This site on alpha-ribazole phosphatase from Bacillota posed a mixed chemical problem: aromatic rings lay among charged side chains and loop backbone, so a binder had to cover greasy surface without stranding polar groups. All structures and binding effects here were computed, not measured in a laboratory.

Target: MIKLYLARHGETDGNAQQWYQGSTDMPLNRRGIEQANCLSEFLKDVPFAAVYSSTLSRAKKTAEIVAAPHGLPVETHKELMEINFGLWEGHTYKEITEQWPGEIEAFYDSNGTMPAHGGESFAQVKERAGKKTRELLAGHHDGDAVLIAAHGATIRCILFDLLGLDLTRIWCFQQYNTAFNIIEYYGEKNVMTLMNCTNHLEGMTGYQAQWEDMDSL

Starting 88-residue minibinder: GHYDDLNAQFSEFLSKVEAKIQKLEDEDTDDEDDLKKKLKILNILEEEMYKQIDIFFQEGGISANIPRFMRVHKKLKEFKKEIEEKLA

## Step 1: positions 6 and 62

Changing L to M at position 6 and I to D at position 62 was predicted to stabilize binding. In helix 1, binder M6 kept target Y207 and added E11. In the binder's loop, I62 had rested against target F122, A153, R156 and W171, whereas D62 formed a salt bridge with R156. A carboxylate plausibly suited that positive charge better, though neither substitution was tested alone. Both were carried forward.

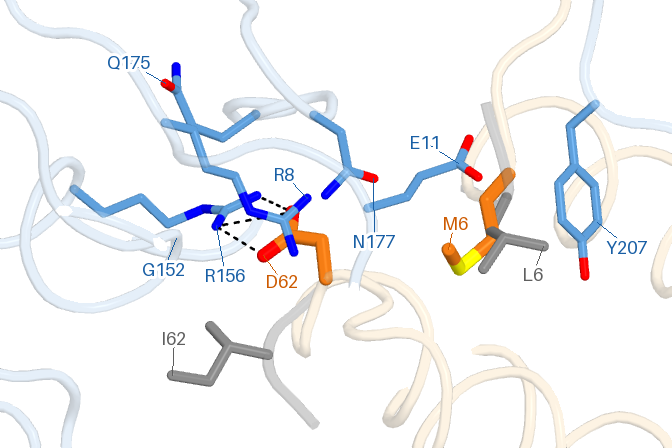
Substitutions L to M at position 6 and I to D at position 62 (old gray, new orange), with target E11, R156 and Y207 in blue. Throughout, dashed lines are the polar contacts of just the one model drawn; the text counts only contacts that most of the models share.

## Step 2: positions 20, 50 and 70

K to V at position 20, Y to E at position 50 and M to F at position 70 made for a far worse predicted binder. The original residues had touched target L217, Y93/K94 and Y93/I104/E105/Y108, respectively. The variant could not be placed reliably, leaving the cause unknown, and was dropped.

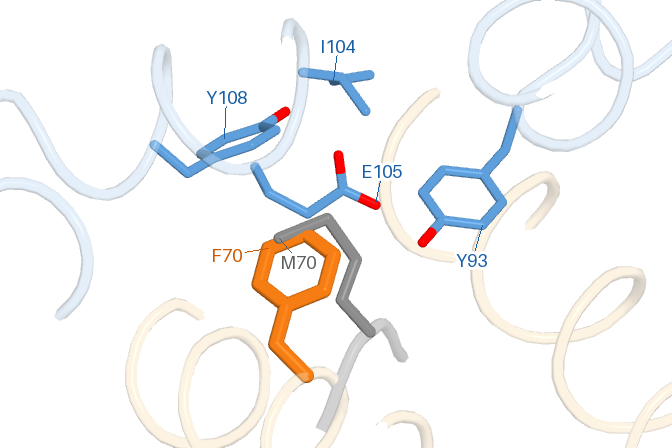
M to F at position 70, with target Y93, I104 and Y108.

## Step 3: position 63

S to Q at position 63 was beneficial for modelled binding. The serine, in helix 3, had touched only target W171. Glutamine also reached Y20 and F85 and hydrogen-bonded to Y108, suggesting that a longer side chain with a polar tip suited this aromatic patch. It joined the best design so far.

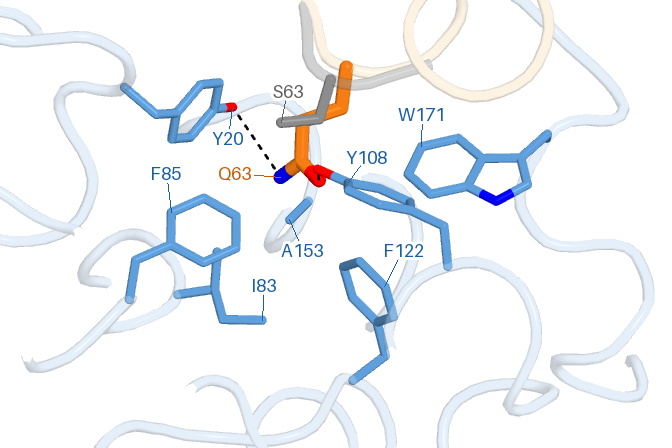
S to Q at position 63, with target Y20, F85, Y108 and W171.

## Step 4: position 67

P to H at position 67 was a large predicted impairment. Histidine kept proline's contact with target W171 and added Y108, while distant binder Y3 changed partners. The larger ring may have crowded helix 3 against these aromatics. Proline stayed.

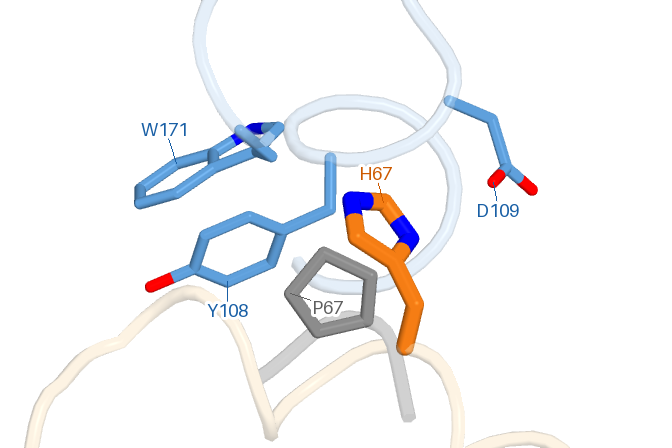
P to H at position 67, with target Y108 and W171.

## Step 5: position 58

Following Q to A at position 58, computed binding was essentially unaltered. Alanine, in helix 2, lost target N15 and A16 but kept G14 and its own backbone hydrogen bonds to T12 and Q21. Here the backbone apparently mattered more than the side chain. Glutamine was retained.

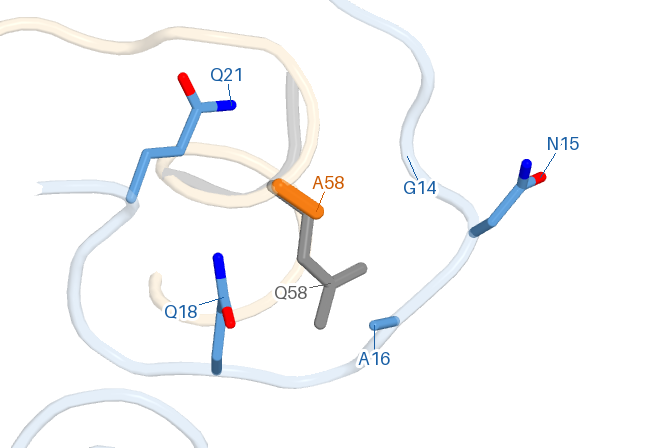
Q to A at position 58, with target G14, N15 and A16.

## Step 6: positions 2, 9 and 57

The variant with H to Y at position 2, Q to F at position 9 and F to Q at position 57 was predicted to bind about as well as the best design so far. In a shifted pose, binder Y2 gained hydrogen bonds to target E11 and R31. Binder F9 added packing on target Q210 and M214 but lost glutamine's bonds to the Y207 and A209 backbone, and binder position 57 lost its bond to target Q21. Gains and losses may have cancelled, and nothing was kept.

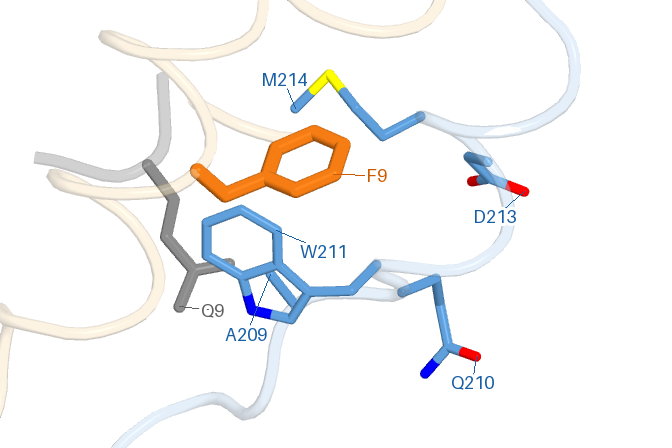
Q to F at position 9, with target A209, Q210, W211 and M214.

## Step 7: positions 5 and 9

D to E at position 5 with Q to F at position 9 was computed to destabilize binding. Binder position 5 exchanged packing on target Y176 for a hydrogen bond to the Y207 backbone. Binder F9 lay against target Y207 and W211 but lost A209 and glutamine's hydrogen bonds, perhaps without enough compensation. The pair was discarded.

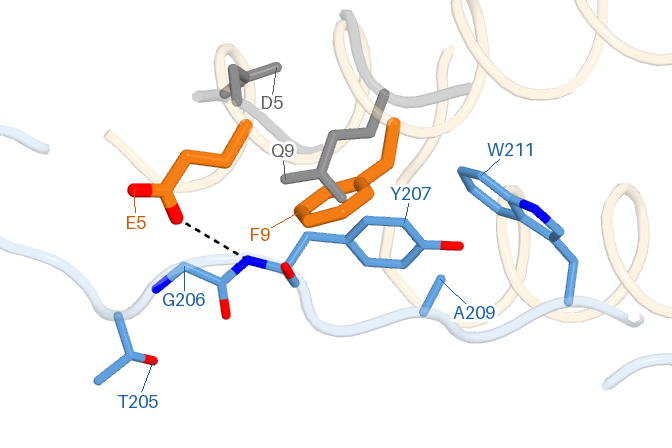
D to E at position 5 and Q to F at position 9, with target Y207, A209 and W211.

## Step 8: positions 9, 54 and 67

Q to M at position 9, D to H at position 54 and P to L at position 67 made for a much worse modelled binder. The pose moved, and binder M9 lost glutamine's hydrogen bonds. Binder D54 had bonded to the target Y93 backbone, while H54 turned to W19. Binder L67 added target Y108, as histidine had. Any of these could have contributed, and none was kept.

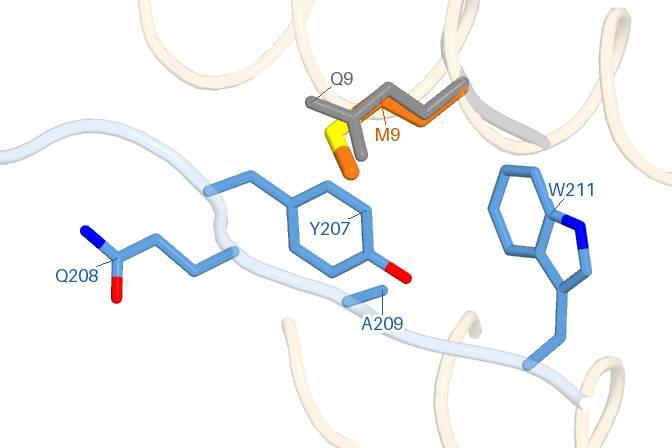
Q to M at position 9, with target Y207, A209 and W211.

## Step 9: position 16

K to A at position 16 was inconsequential for predicted binding. The helix 1 lysine had leaned on target W211, whereas alanine only grazed M214. That packing appeared dispensable, but the best design so far stood.

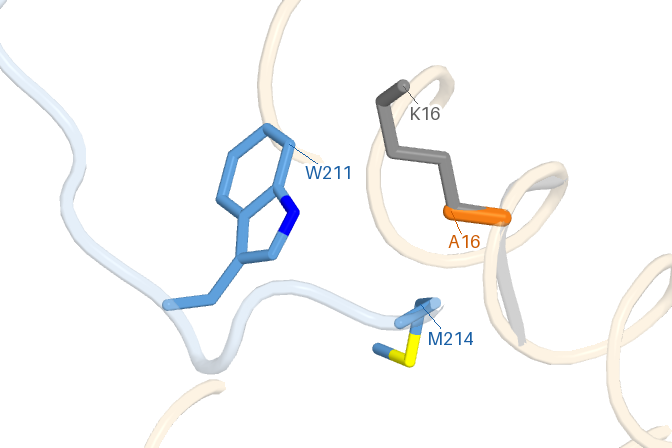
K to A at position 16, with target W211 and M214.

## Step 10: positions 3 and 13

Y to F at position 3 with F to Y at position 13 was a predicted wash. Lacking the hydroxyl, binder F3 lost hydrogen bonds to target R31 and Q35 and kept only L201. Binder Y13 still covered target W211 and M214. Neither hydroxyl seemed decisive, unless their effects offset each other. Both substitutions were set aside.

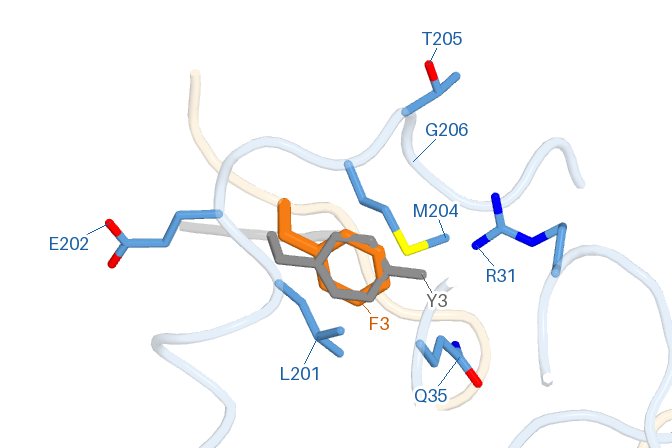
Y to F at position 3, with target R31, Q35 and L201.

## Step 11: positions 3, 57 and 64

Following Y to F at position 3, F to Y at position 57 and A to E at position 64, expected binding was sharply reduced. Binder F3 again lost tyrosine's hydrogen bonds, and Y57 left target W19 and Q21 for Y20. Binder E64 brushed target W171 without pairing with R156. Losing W19 or introducing an unpaired charge may have been costly. The variant was dropped.

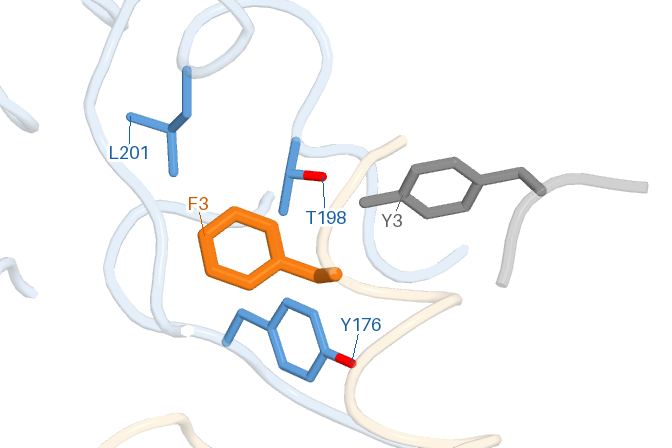
Y to F at position 3, with target Y176, T198 and L201.

## Step 12: positions 8 and 13

All told, the variant with A to L at position 8 and F to I at position 13 was predicted to bind much as before. Binder position 8 still only skimmed target Y176. Binder I13 lost target M214 but held W211, so a smaller hydrophobe possibly sufficed. Neither was adopted.

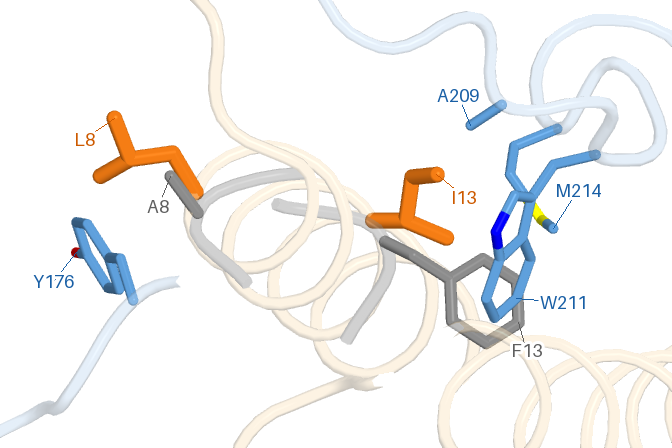
A to L at position 8 and F to I at position 13, with target Y176, W211 and M214.

## Step 13: positions 9, 57 and 70

Q to F at position 9, F to Q at position 57 and M to L at position 70 were together predicted to stabilize binding. Binder F9 traded hydrogen bonds for packing across target Y207, A209, Q210 and W211, while binder G1 and Y3 paired with the backbone that glutamine had bonded. Binder Q57 kept target W19 and Q21. Binder L70 exchanged target E105 for Y93, a plausible partner for a branched hydrophobe, and kept I104 and Y108. No substitution could be credited alone, and all three entered the best design so far.

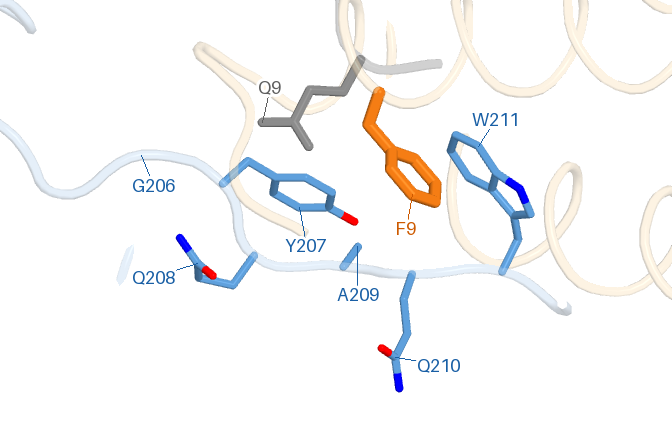
Q to F at position 9, with target Y207, A209, Q210 and W211.

## Step 14: position 67

On this new background, P to H at position 67 made for a worse predicted binder. Histidine again touched target Y108 as well as W171, and the binder's N-terminus lost its bonds to Q208 and A209. Crowding remained a possible explanation, and proline stayed.

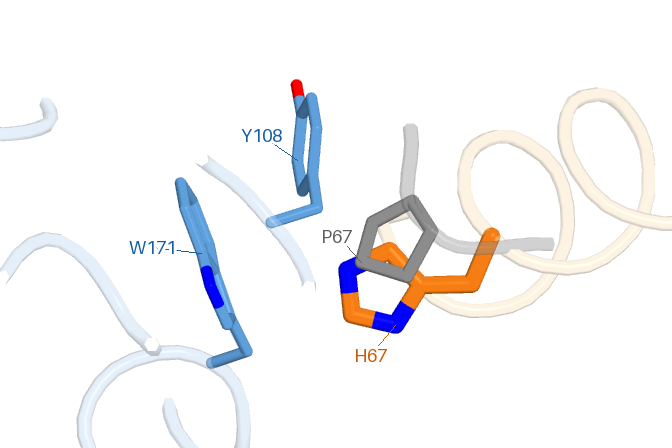
P to H at position 67, with target Y108 and W171.

## Step 15: positions 1, 2 and 3

G to N at position 1, H to Y at position 2 and Y to N at position 3 were jointly harmful to computed binding. The new residues hydrogen-bonded to target T198, E11, R31 and N177, but the strand's backbone pairing with Y207 and A209 disappeared. That pairing may have been worth more. The substitutions were rejected.

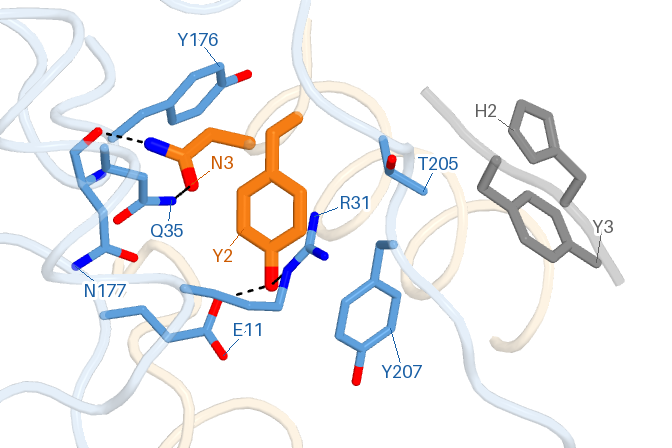
H to Y at position 2 and Y to N at position 3, with target E11, R31, N177 and Y207.

## Step 16: positions 1 and 58

Following G to N at position 1 and Q to A at position 58, predicted binding was greatly reduced. Binder N1 again left target A209 for T198. Unlike in step 5, binder A58 lost the backbone bonds to target T12 and Q21, along with contacts to G14 and Q18. Either substitution, or the changed background, could explain the contrast. Neither was kept.

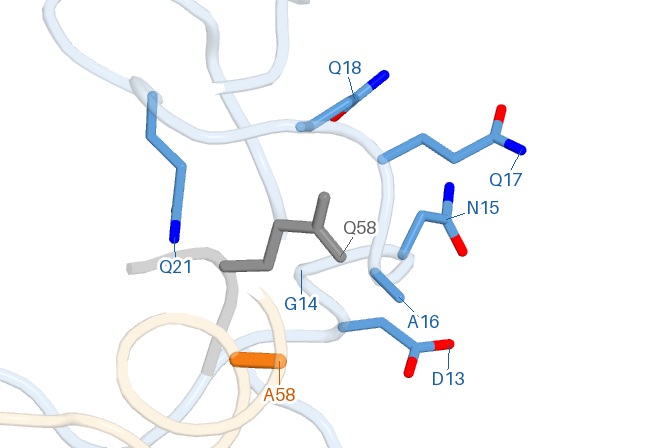
Q to A at position 58, with target G14, A16, Q18 and Q21.

## The resulting design

The step 13 design was the best overall, with a confidently modelled interface and far better predicted binding than the start.

Final sequence: GHYDDMNAFFSEFLSKVEAKIQKLEDEDTDDEDDLKKKLKILNILEEEMYKQIDIFQQEGGDQANIPRFLRVHKKLKEFKKEIEEKLA

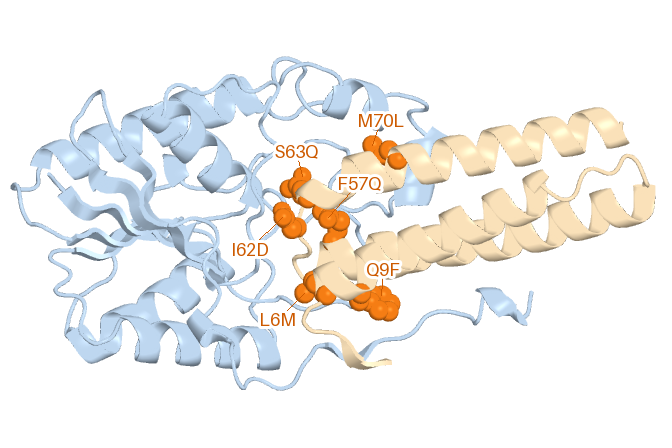
The final complex, with the target pale blue, the binder pale orange and substituted side chains as orange spheres.

The predictions favored an acid at binder position 62 facing target R156, introduced alongside methionine at 6, and glutamine at 63 beside target Y108 and W171, the only gain isolated by a single substitution. They favored binder F9, Q57 and L70 as a set, with hydrophobes covering target W211 and Y93 and the N-terminal strand paired with target backbone. Binder D54 and Q58 supplied further hydrogen bonds, while positions 8, 13 and 16 appeared tolerant.

The clearest thing to avoid was replacing compact binder P67 with something bulkier. Variants carrying asparagine at 1, histidine at 54 or glutamate at 64 were also disfavored, although those were tried only in combination.